# A nanobody against an Arm DNA-binding domain-containing protein

The target sequence, from an Allomuricauda protein and possibly just one domain of it: MQKNNRLTINFFTRKHKVQSENLIIYCRITIDGERTDFSINREIKTNLWDNNRKMGKGFSSYVISLNKYLDQIYTGLHEAHRLMMAEEKLITPLSIKARFFGEDEGGKTLKQLIAYHNGTMHTSLRPGTRKNYHNT

The starting nanobody (VHH): EVQLQESGGGLVQAGGSLRLSCAASGSNFIIGFMGWYRQAPGKQREVVAVIPLLDVRKYVDSVKGRFTISRDNAKNTVYLQMNSLKPEDTAVYYCNVSLVGPGFRDEWGKGTLVTVSS

In silico complex, binder last:
């Protein structure tokens, strides 16, 4: 058994299919060569993305908010990893993602309620639904 | 719940220095992003300096070379060293931290007034 359970988190982008000036931001979770991706439901204009640092550049209100959200995702994934290691649970990209979103083990009622309020109050079922944060 | 306690504001002559501190207290929280913002009378709140988890410290151009942001993670405290202060630095300064724990949220301090006299 050669499991190191080493977590790597990378943010990356893909071009928006309709608005080619916009990038859609994804998070990649990698553990022992296996990986899974998820959208963070945020967009940024191509000229505002720093591809070397994997984050937004500049000091606009939107860029600051985006970079704060990237830090929150990074920190939350590492916390999920730390807790699951301590609990001796199976560590895979999918299990870490499930823990991060509060979708593992059905007893996470408080986390589910908070996510429900934040993400589903009527039409806002997806985290990061676009608002007036784009600088266009 | 998390509470932020700012300190270090006050009245200072132009060219002087102040050091702001913002300590986070409470239970069951993890701090990621930390930053300082300011709001001058009649203006919108603006970012001054940030210290992200994943990147180097960043400053608004008007304070580069004069202000230094730092953090002490063991004390859950963020600092802003303000040197060579100018009258245009007069504002209420607010700290802001991002939290990871039950939900994803950020918290704001109540603000500390900095007045720079000419």
């Amino acid at each position: 058994m050669q499991k190191n359970n080493r977590l790597t988190i990378n943010f990356f982008t893909r071009k928006h299919k309709v608005q080619s000036e916009n990038l859609i931001i994804y998070c990649r979770i990698t553990i022992d060569g296996e990986r899974t991706d998820f959208s963070i439901n945020r967009e940024i204009k191509t000229n505002l993305w720093d591809n070397n640092r994997k984050m937004g550049k500049g000091f606009s209100s939107y860029v600051i908010s985006l970079n704060k959200y990237l830090d929150q995702i990074y920190t939350g994934l590492h916390e999920a990893h730390r807790l699951m290691m301590a609990e001796e649970k199976l560590i895979t990209p999918l299990s870490i993602k499930a823990r991060f979103f509060g979708e593992d083990e059905g007893g996470k009622t408080l986390k589910q309620l908070i996510a429900y309020h934040n993400g589903t109050m009527h039409t806002s079922l997806r985290p990061g639904t676009r608002k007036n944060y784009h600088n266009t | 719940e998390v509470q932020l306690q700012e300190s270090g504001g006050g009245l200072v002559q132009a060219g002087g220095s102040l050091r702001l501190s913002c300590a986070a207290s409470g239970s069951n929280f993890i701090i990621g992003f930390m930053g300082w913002y300011r709001q001058a009378p009649g203006k919108q709140r603006e970012v001054v300096a940030v210290i992200p988890l994943l990147d180097v410290r960043k400053y608004v151009d008007s304070v580069k070379g004069r202000f230094t942001i730092s953090r002490d993670n063991a004390k859950n405290t963020v600092y802003l060293q303000m040197n060579s202060l100018k009258p245009e630095d007069t504002a209420v300064y607010y700290c802001n931290v991002s939290l990871v724990g039950p939900g994803f949220r950020d918290e704001w301090g109540k603000g500390t007034l900095v007045t720079v006299s000419s």

The site considered here comprised a helical stretch of the target from V63 to E79, the preceding loop from R53 to F59, and F11 on a strand. Numbering runs sequentially along each chain, with no antibody scheme, and residues belong to the binder unless marked as the target's.

All structures and effects on binding were computed, so they are plausible estimates and not measurements. Each mutant was built on and compared with the baseline, the best design up to that point.

## The three CDR loops

In the starting binder, D55N+F104I+D106Q reduced predicted binding. It removed negative charges from CDR2 and CDR3 and an aromatic ring from CDR3. Neither the start nor the mutant had a reliable pose, so contacts could not explain the drop.

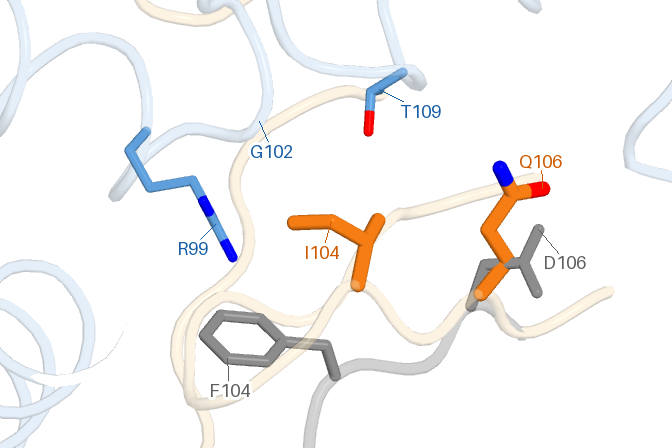
F104I and D106Q with target R99, G102 and T109, the old binder laid onto the new pose; in close-ups, old side chains are gray, new ones orange and target residues blue. Only one of the repeated predictions is pictured each time, with dashes for its possible hydrogen bonds; the text counts only contacts that most of the models share.

With F33L+Y59I+N96R, the expected affinity was lowered. Rings in CDR1 and CDR2 became aliphatic side chains and CDR3 gained a positive charge, but the docking remained uncertain.

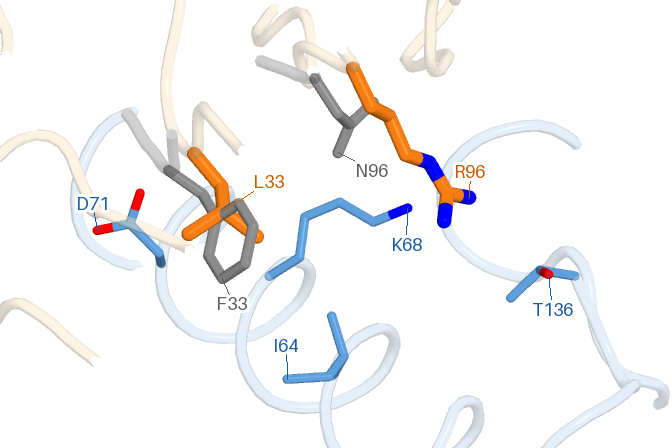
F33L and N96R with target I64, K68 and D71.

The G32R+L53H+D106E mutant underperformed the baseline in the prediction. It put a long, charged side chain in place of a flexible CDR1 glycine, made position 53 more polar and lengthened a CDR3 acid, again without a credible pose.

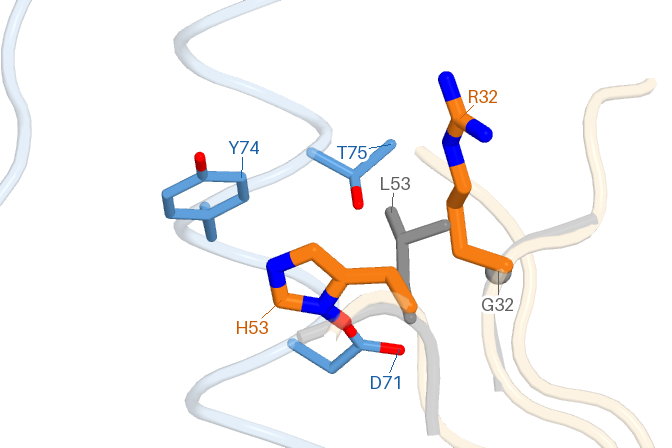
L53H and G32R with target D71, Y74 and T75.

V50A+G103A left predicted binding about the same. These modest size changes in CDR2 and CDR3 did not settle the binder on the target, and were not kept.

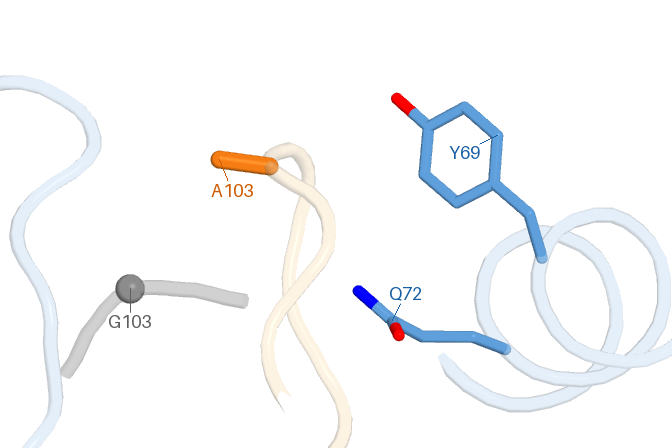
G103A with target Y69 and Q72.

For F33I+L53Y+V100I, computed affinity fell. CDR1 lost a ring, CDR2 gained one and CDR3 grew slightly bulkier, with no dependable interface to show which mattered.

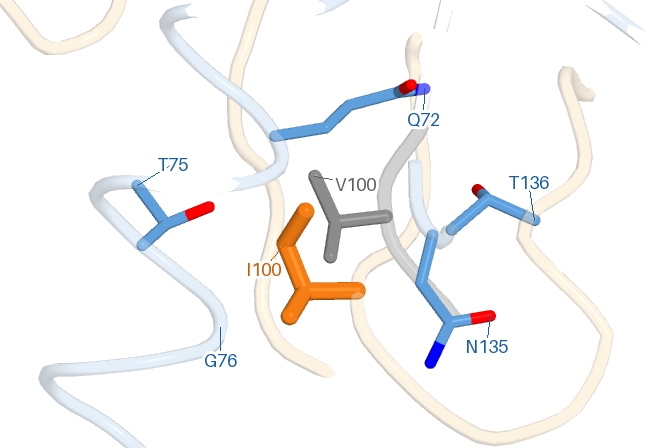
V100I with target Q72, T75 and G76.

P52K+D55W+R105E was predicted to do worse than the baseline. It placed large side chains in CDR2 and reversed a CDR3 charge, and the pose stayed unresolved.

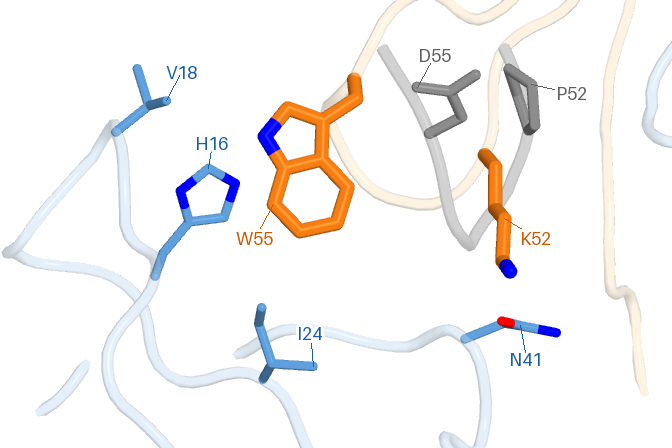
D55W and P52K with target H16, V18, I24 and N41.

In this binder, G32P+F33R+L53K weakened modelled binding. Proline restricts a backbone that glycine leaves free, and the other mutations swapped hydrophobic groups for positive charges. No trustworthy contacts were available to test either explanation.

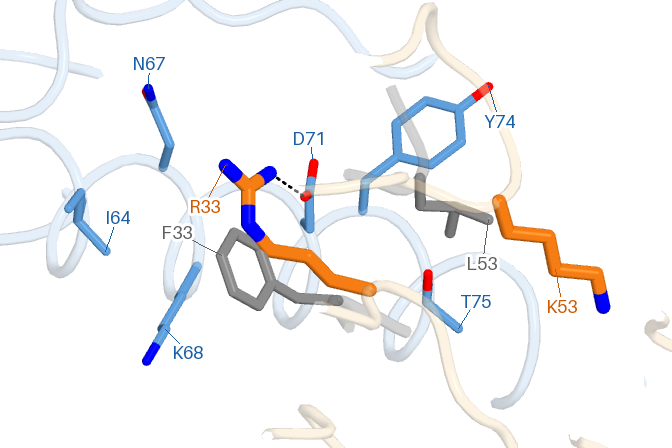
F33R and L53K with target I64, N67, K68 and D71.

With V50N+F104I, the expected affinity also went down. Position 50 became polar and position 104 again lost its ring, while the binder's placement remained doubtful.

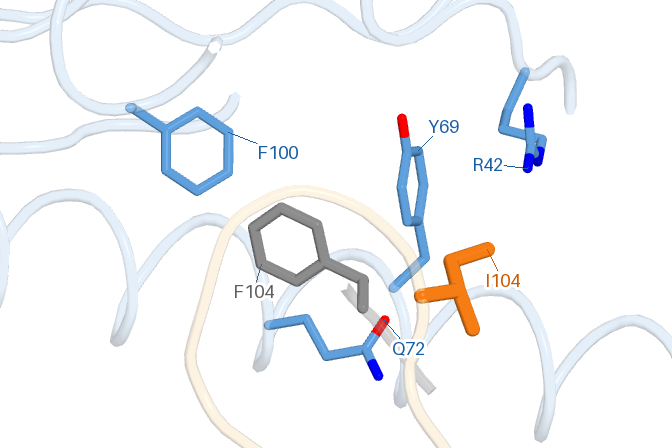
F104I with target R42, Y69 and Q72.

D55T+S98N+F104L fell short of the baseline in the prediction. It neutralized a CDR2 acid, added an amide to CDR3 and made position 104 aliphatic. Without a firm pose, their effects could not be separated, and the starting design remained the baseline.

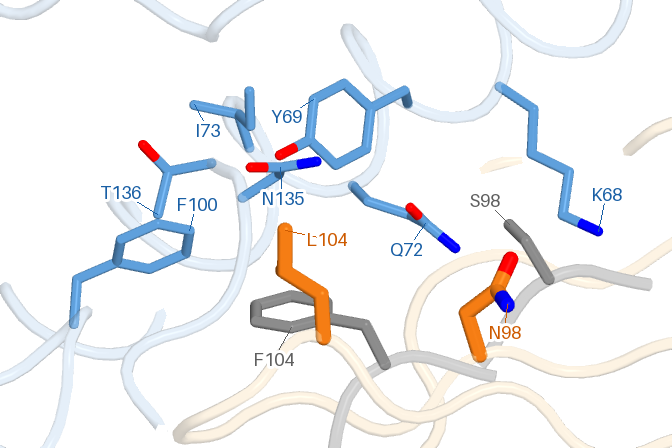
F104L and S98N with target K68, Y69 and Q72.

## CDR2 and its neighbours

P52A+D55T+K58R greatly boosted predicted binding and became the baseline. The binder now had a confident pose. R58 formed a salt bridge with target D50, packed against target M55 and F59, and hydrogen-bonded to the backbone of target G56, although it also lay near the positive target R53. A52 only brushed target M55 and D71, and T55 had no consistent contact.

Arginine's flat, charged tip suits a loop offering both hydrophobic surface and hydrogen-bond acceptors. However, removing the proline or the acid could equally have helped CDR2 settle, so no single mutation could be credited.

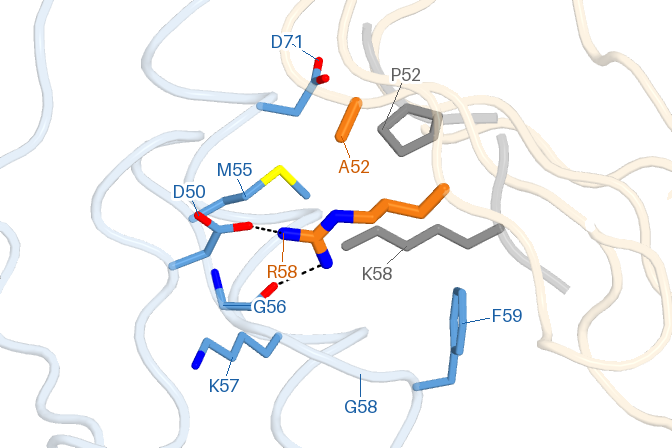
K58R and P52A with target D50, M55, G56, F59 and D71.

With L53S+L54Y+L99F, the expected affinity was raised, and all three were carried forward. L53 had packed against target M55, L70, D71 and Y74. In a shifted pose, S53 gave up that packing, kept the backbone hydrogen bond to target D71, and added side-chain bonds to target D71 and T75. A small hydroxyl plausibly suited this polar patch of the helix.

Y54 retained leucine's contact with target Y74 and also lay against target D71. F99, like L99, only grazed target Q72, while the unchanged V100 gained packing there.

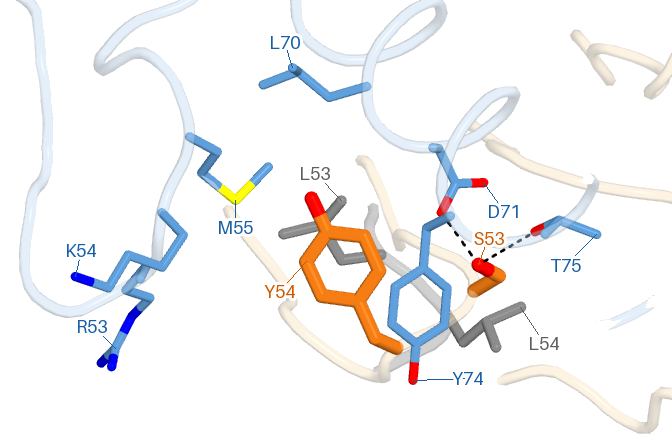
L53S and L54Y with target L70, D71, Y74 and T75, the old binder laid onto the new pose.

A52R+F104L performed far below the baseline in the prediction, and the pose became unreliable. A52 had made only light contact with target D71, and F104 with target Q72, so lost contacts hardly explained the result. Arginine may have been too large at 52, as lysine may have been earlier, or the ring at 104 may have supported CDR3.

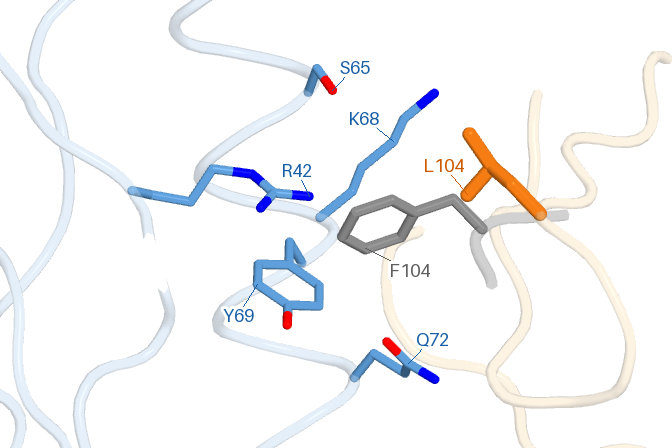
F104L with target K68, Y69 and Q72, the mutant laid onto the earlier design's pose.

In this binder, S53H+S98Q+F104R sharply reduced predicted binding, again leaving no credible pose. S53 had hydrogen-bonded to target D71 and T75, and a histidine ring may not have fitted there. S98 had only skimmed target K68, and F104 target Q72, but their replacements could also have contributed.

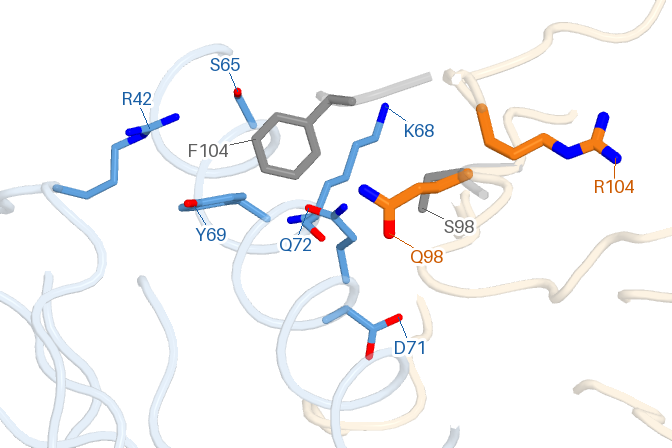
F104R and S98Q with target K68, Y69, D71 and Q72, the mutant laid onto the earlier design's pose.

For F33Q+Y54R+R58Q, computed affinity was much lower, and the pose shifted. Q33 kept the packing on target K68 and the backbone bond to target D71, but lost phenylalanine's packing on target N67 and D71. R54 still touched target Y74 but no longer target D71. Q58 retained target F59, losing target M55 and the D50 salt bridge. Stripping aromatic surface from the helix was a plausible cause, though not an isolated one.

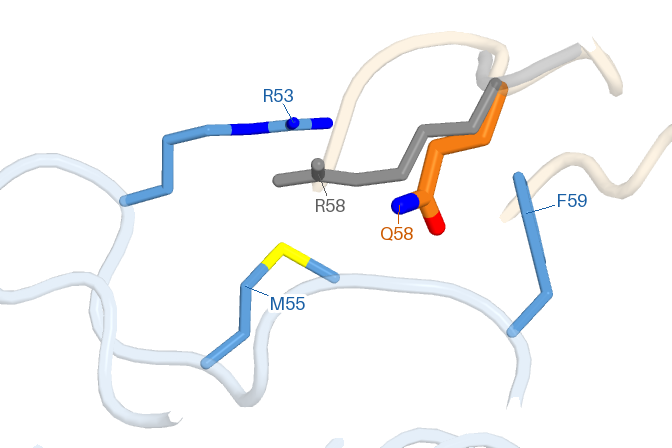
R58Q with target R53, M55 and F59, the old binder laid onto the new pose.

## The target's helix and loop

G32T+S98N+V100L outperformed the baseline in the prediction and replaced it. G32 had scarcely reached target D71, whereas T32 packed against target D71 and T75. N98 exchanged serine's faint contact with target K68 for a hydrogen bond to target Q72. V100 had rested on target Q72 and T75, while the longer L100 reached target T75, G76 and E79, probably exploiting the room left by that glycine. R58 also gained packing on target K57.

S98N had earlier appeared in a weaker mutant, a reminder that a group's outcome does not judge each member.

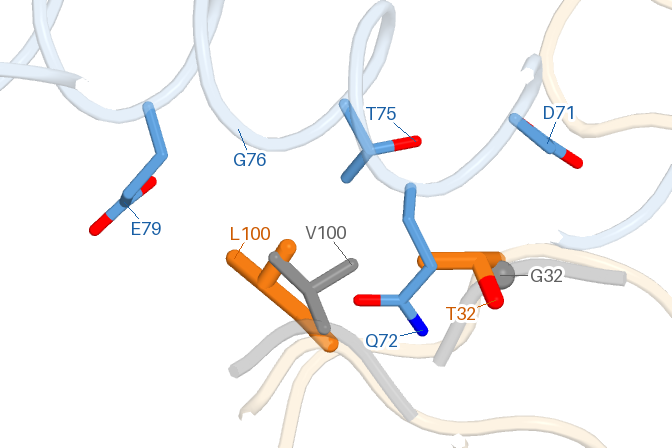
V100L and G32T with target D71, Q72, T75, G76 and E79.

A52S+N98A+F104Y did not appreciably alter predicted binding and was not kept. S52, like alanine, just brushed target D71. A98 lost the hydrogen bond to target Q72, and Y104 packed on target Y69 and Q72 where F104 had used target K68 and Q72.

Elsewhere, Y54 and R58 gained hydrogen bonds to the backbone of target K54 and G56 respectively, L100 gained packing on target Q72, and F33 lost its backbone bond to target D71. Gains and losses may have cancelled, but the N98 bond appeared dispensable here.

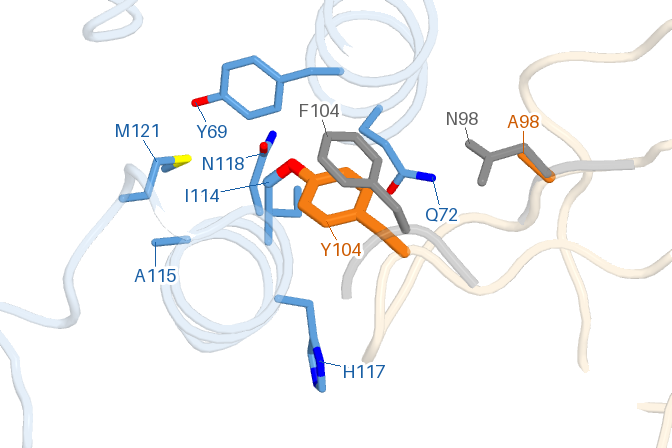
F104Y and N98A with target Y69 and Q72, the old binder laid onto the new pose.

With R57A+R58G, the expected affinity was neither clearly raised nor lowered, and the baseline stood. R57 had barely met target R53, whereas A57 made a backbone hydrogen bond to it. G58 gave up the salt bridge to target D50 and the packing on target M55, K57 and F59, keeping only glancing contact with target R53 and F59.

R58 was therefore not essential in this setting, despite its prominent contacts. Removing positive charge near target R53 may have offset the loss.

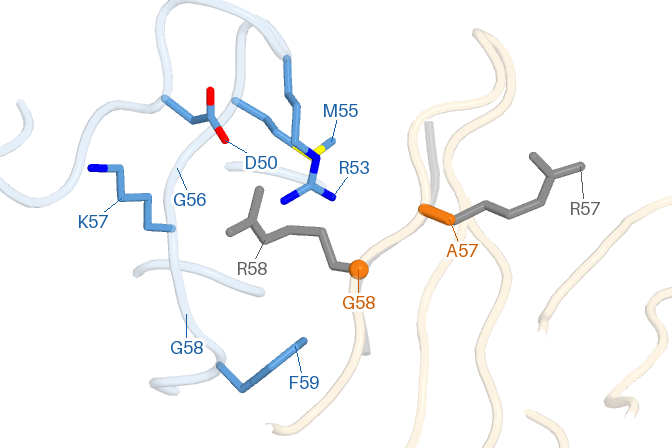
R58G and R57A with target D50, R53, M55, K57 and F59.

A52G+G101S was predicted to outperform the baseline and was carried forward. The mutated positions' own contacts did not explain this: G52 still grazed target D71, and S101 kept glycine's backbone hydrogen bond to target Q72.

The differences lay elsewhere. T32 gained a hydrogen bond to target Q72, S53 gained one to the backbone of target D71, and framework V47 packed on target I64. F33 lost its contacts with target N67 and D71. Altered loop flexibility may have let the binder reseat slightly.

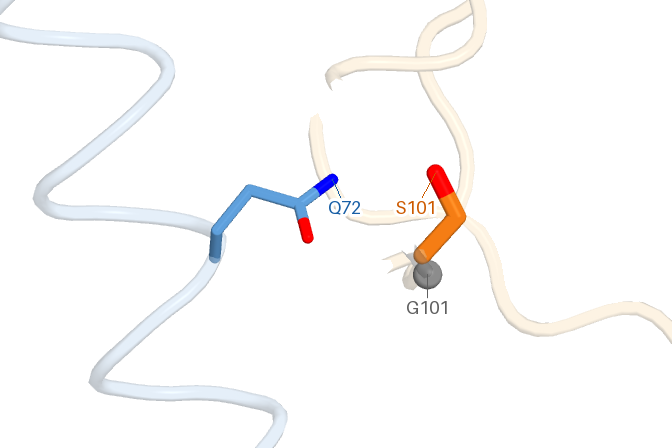
G101S with target Q72.

## The whole interface

That mutant was the best overall, with a confident modelled interface and far better predicted binding than the start. It carried G32T+P52G+L53S+L54Y+D55T+K58R+S98N+L99F+V100L+G101S.

Its sequence: EVQLQESGGGLVQAGGSLRLSCAASGSNFIITFMGWYRQAPGKQREVVAVIGSYTVRRYVDSVKGRFTISRDNAKNTVYLQMNSLKPEDTAVYYCNVNFLSPGFRDEWGKGTLVTVSS

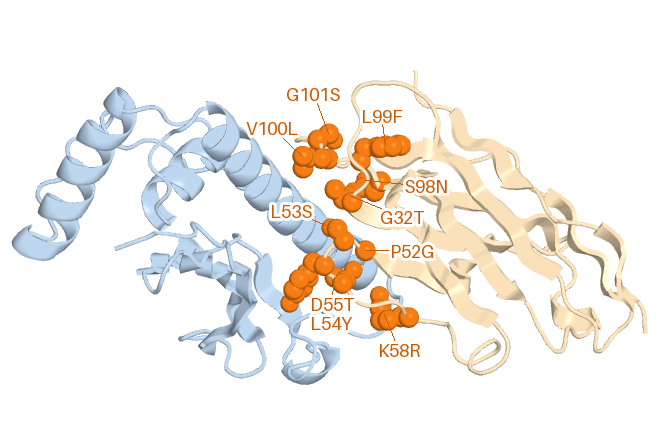
The final complex, with the target pale blue, the binder pale orange and side chains that differ from the start as orange spheres.

The predictions favored a binder centred on target D71, Q72 and T75, meeting them with compact polar side chains and backbone hydrogen bonds. In the final model, S53 and T55 bonded to target D71, and S53 also to target T75. T32, N98 and the backbones of F99 and S101 bonded to target Q72. Target K68 took a hydrogen bond from N96 and a salt bridge from D106.

Around that polar centre, the predictions favored aromatic and aliphatic packing. Y54 lay against target F11, K54, L70 and Y74, F33 and F104 against target K68, and L100 and I30 against target E79. V56, R58 and framework V47 and V60 covered the loop around target M55 and F59, although arginine at 58 proved replaceable alongside R57A.

Because mutations always came in groups, the cautions are inferences. The predictions favored keeping 52 small, 53 small and polar, and 54 aromatic. They argued against long basic side chains at 52, bulky replacements at 53, arginine or proline at 32, and removing the aromatic ring from 33 or 104.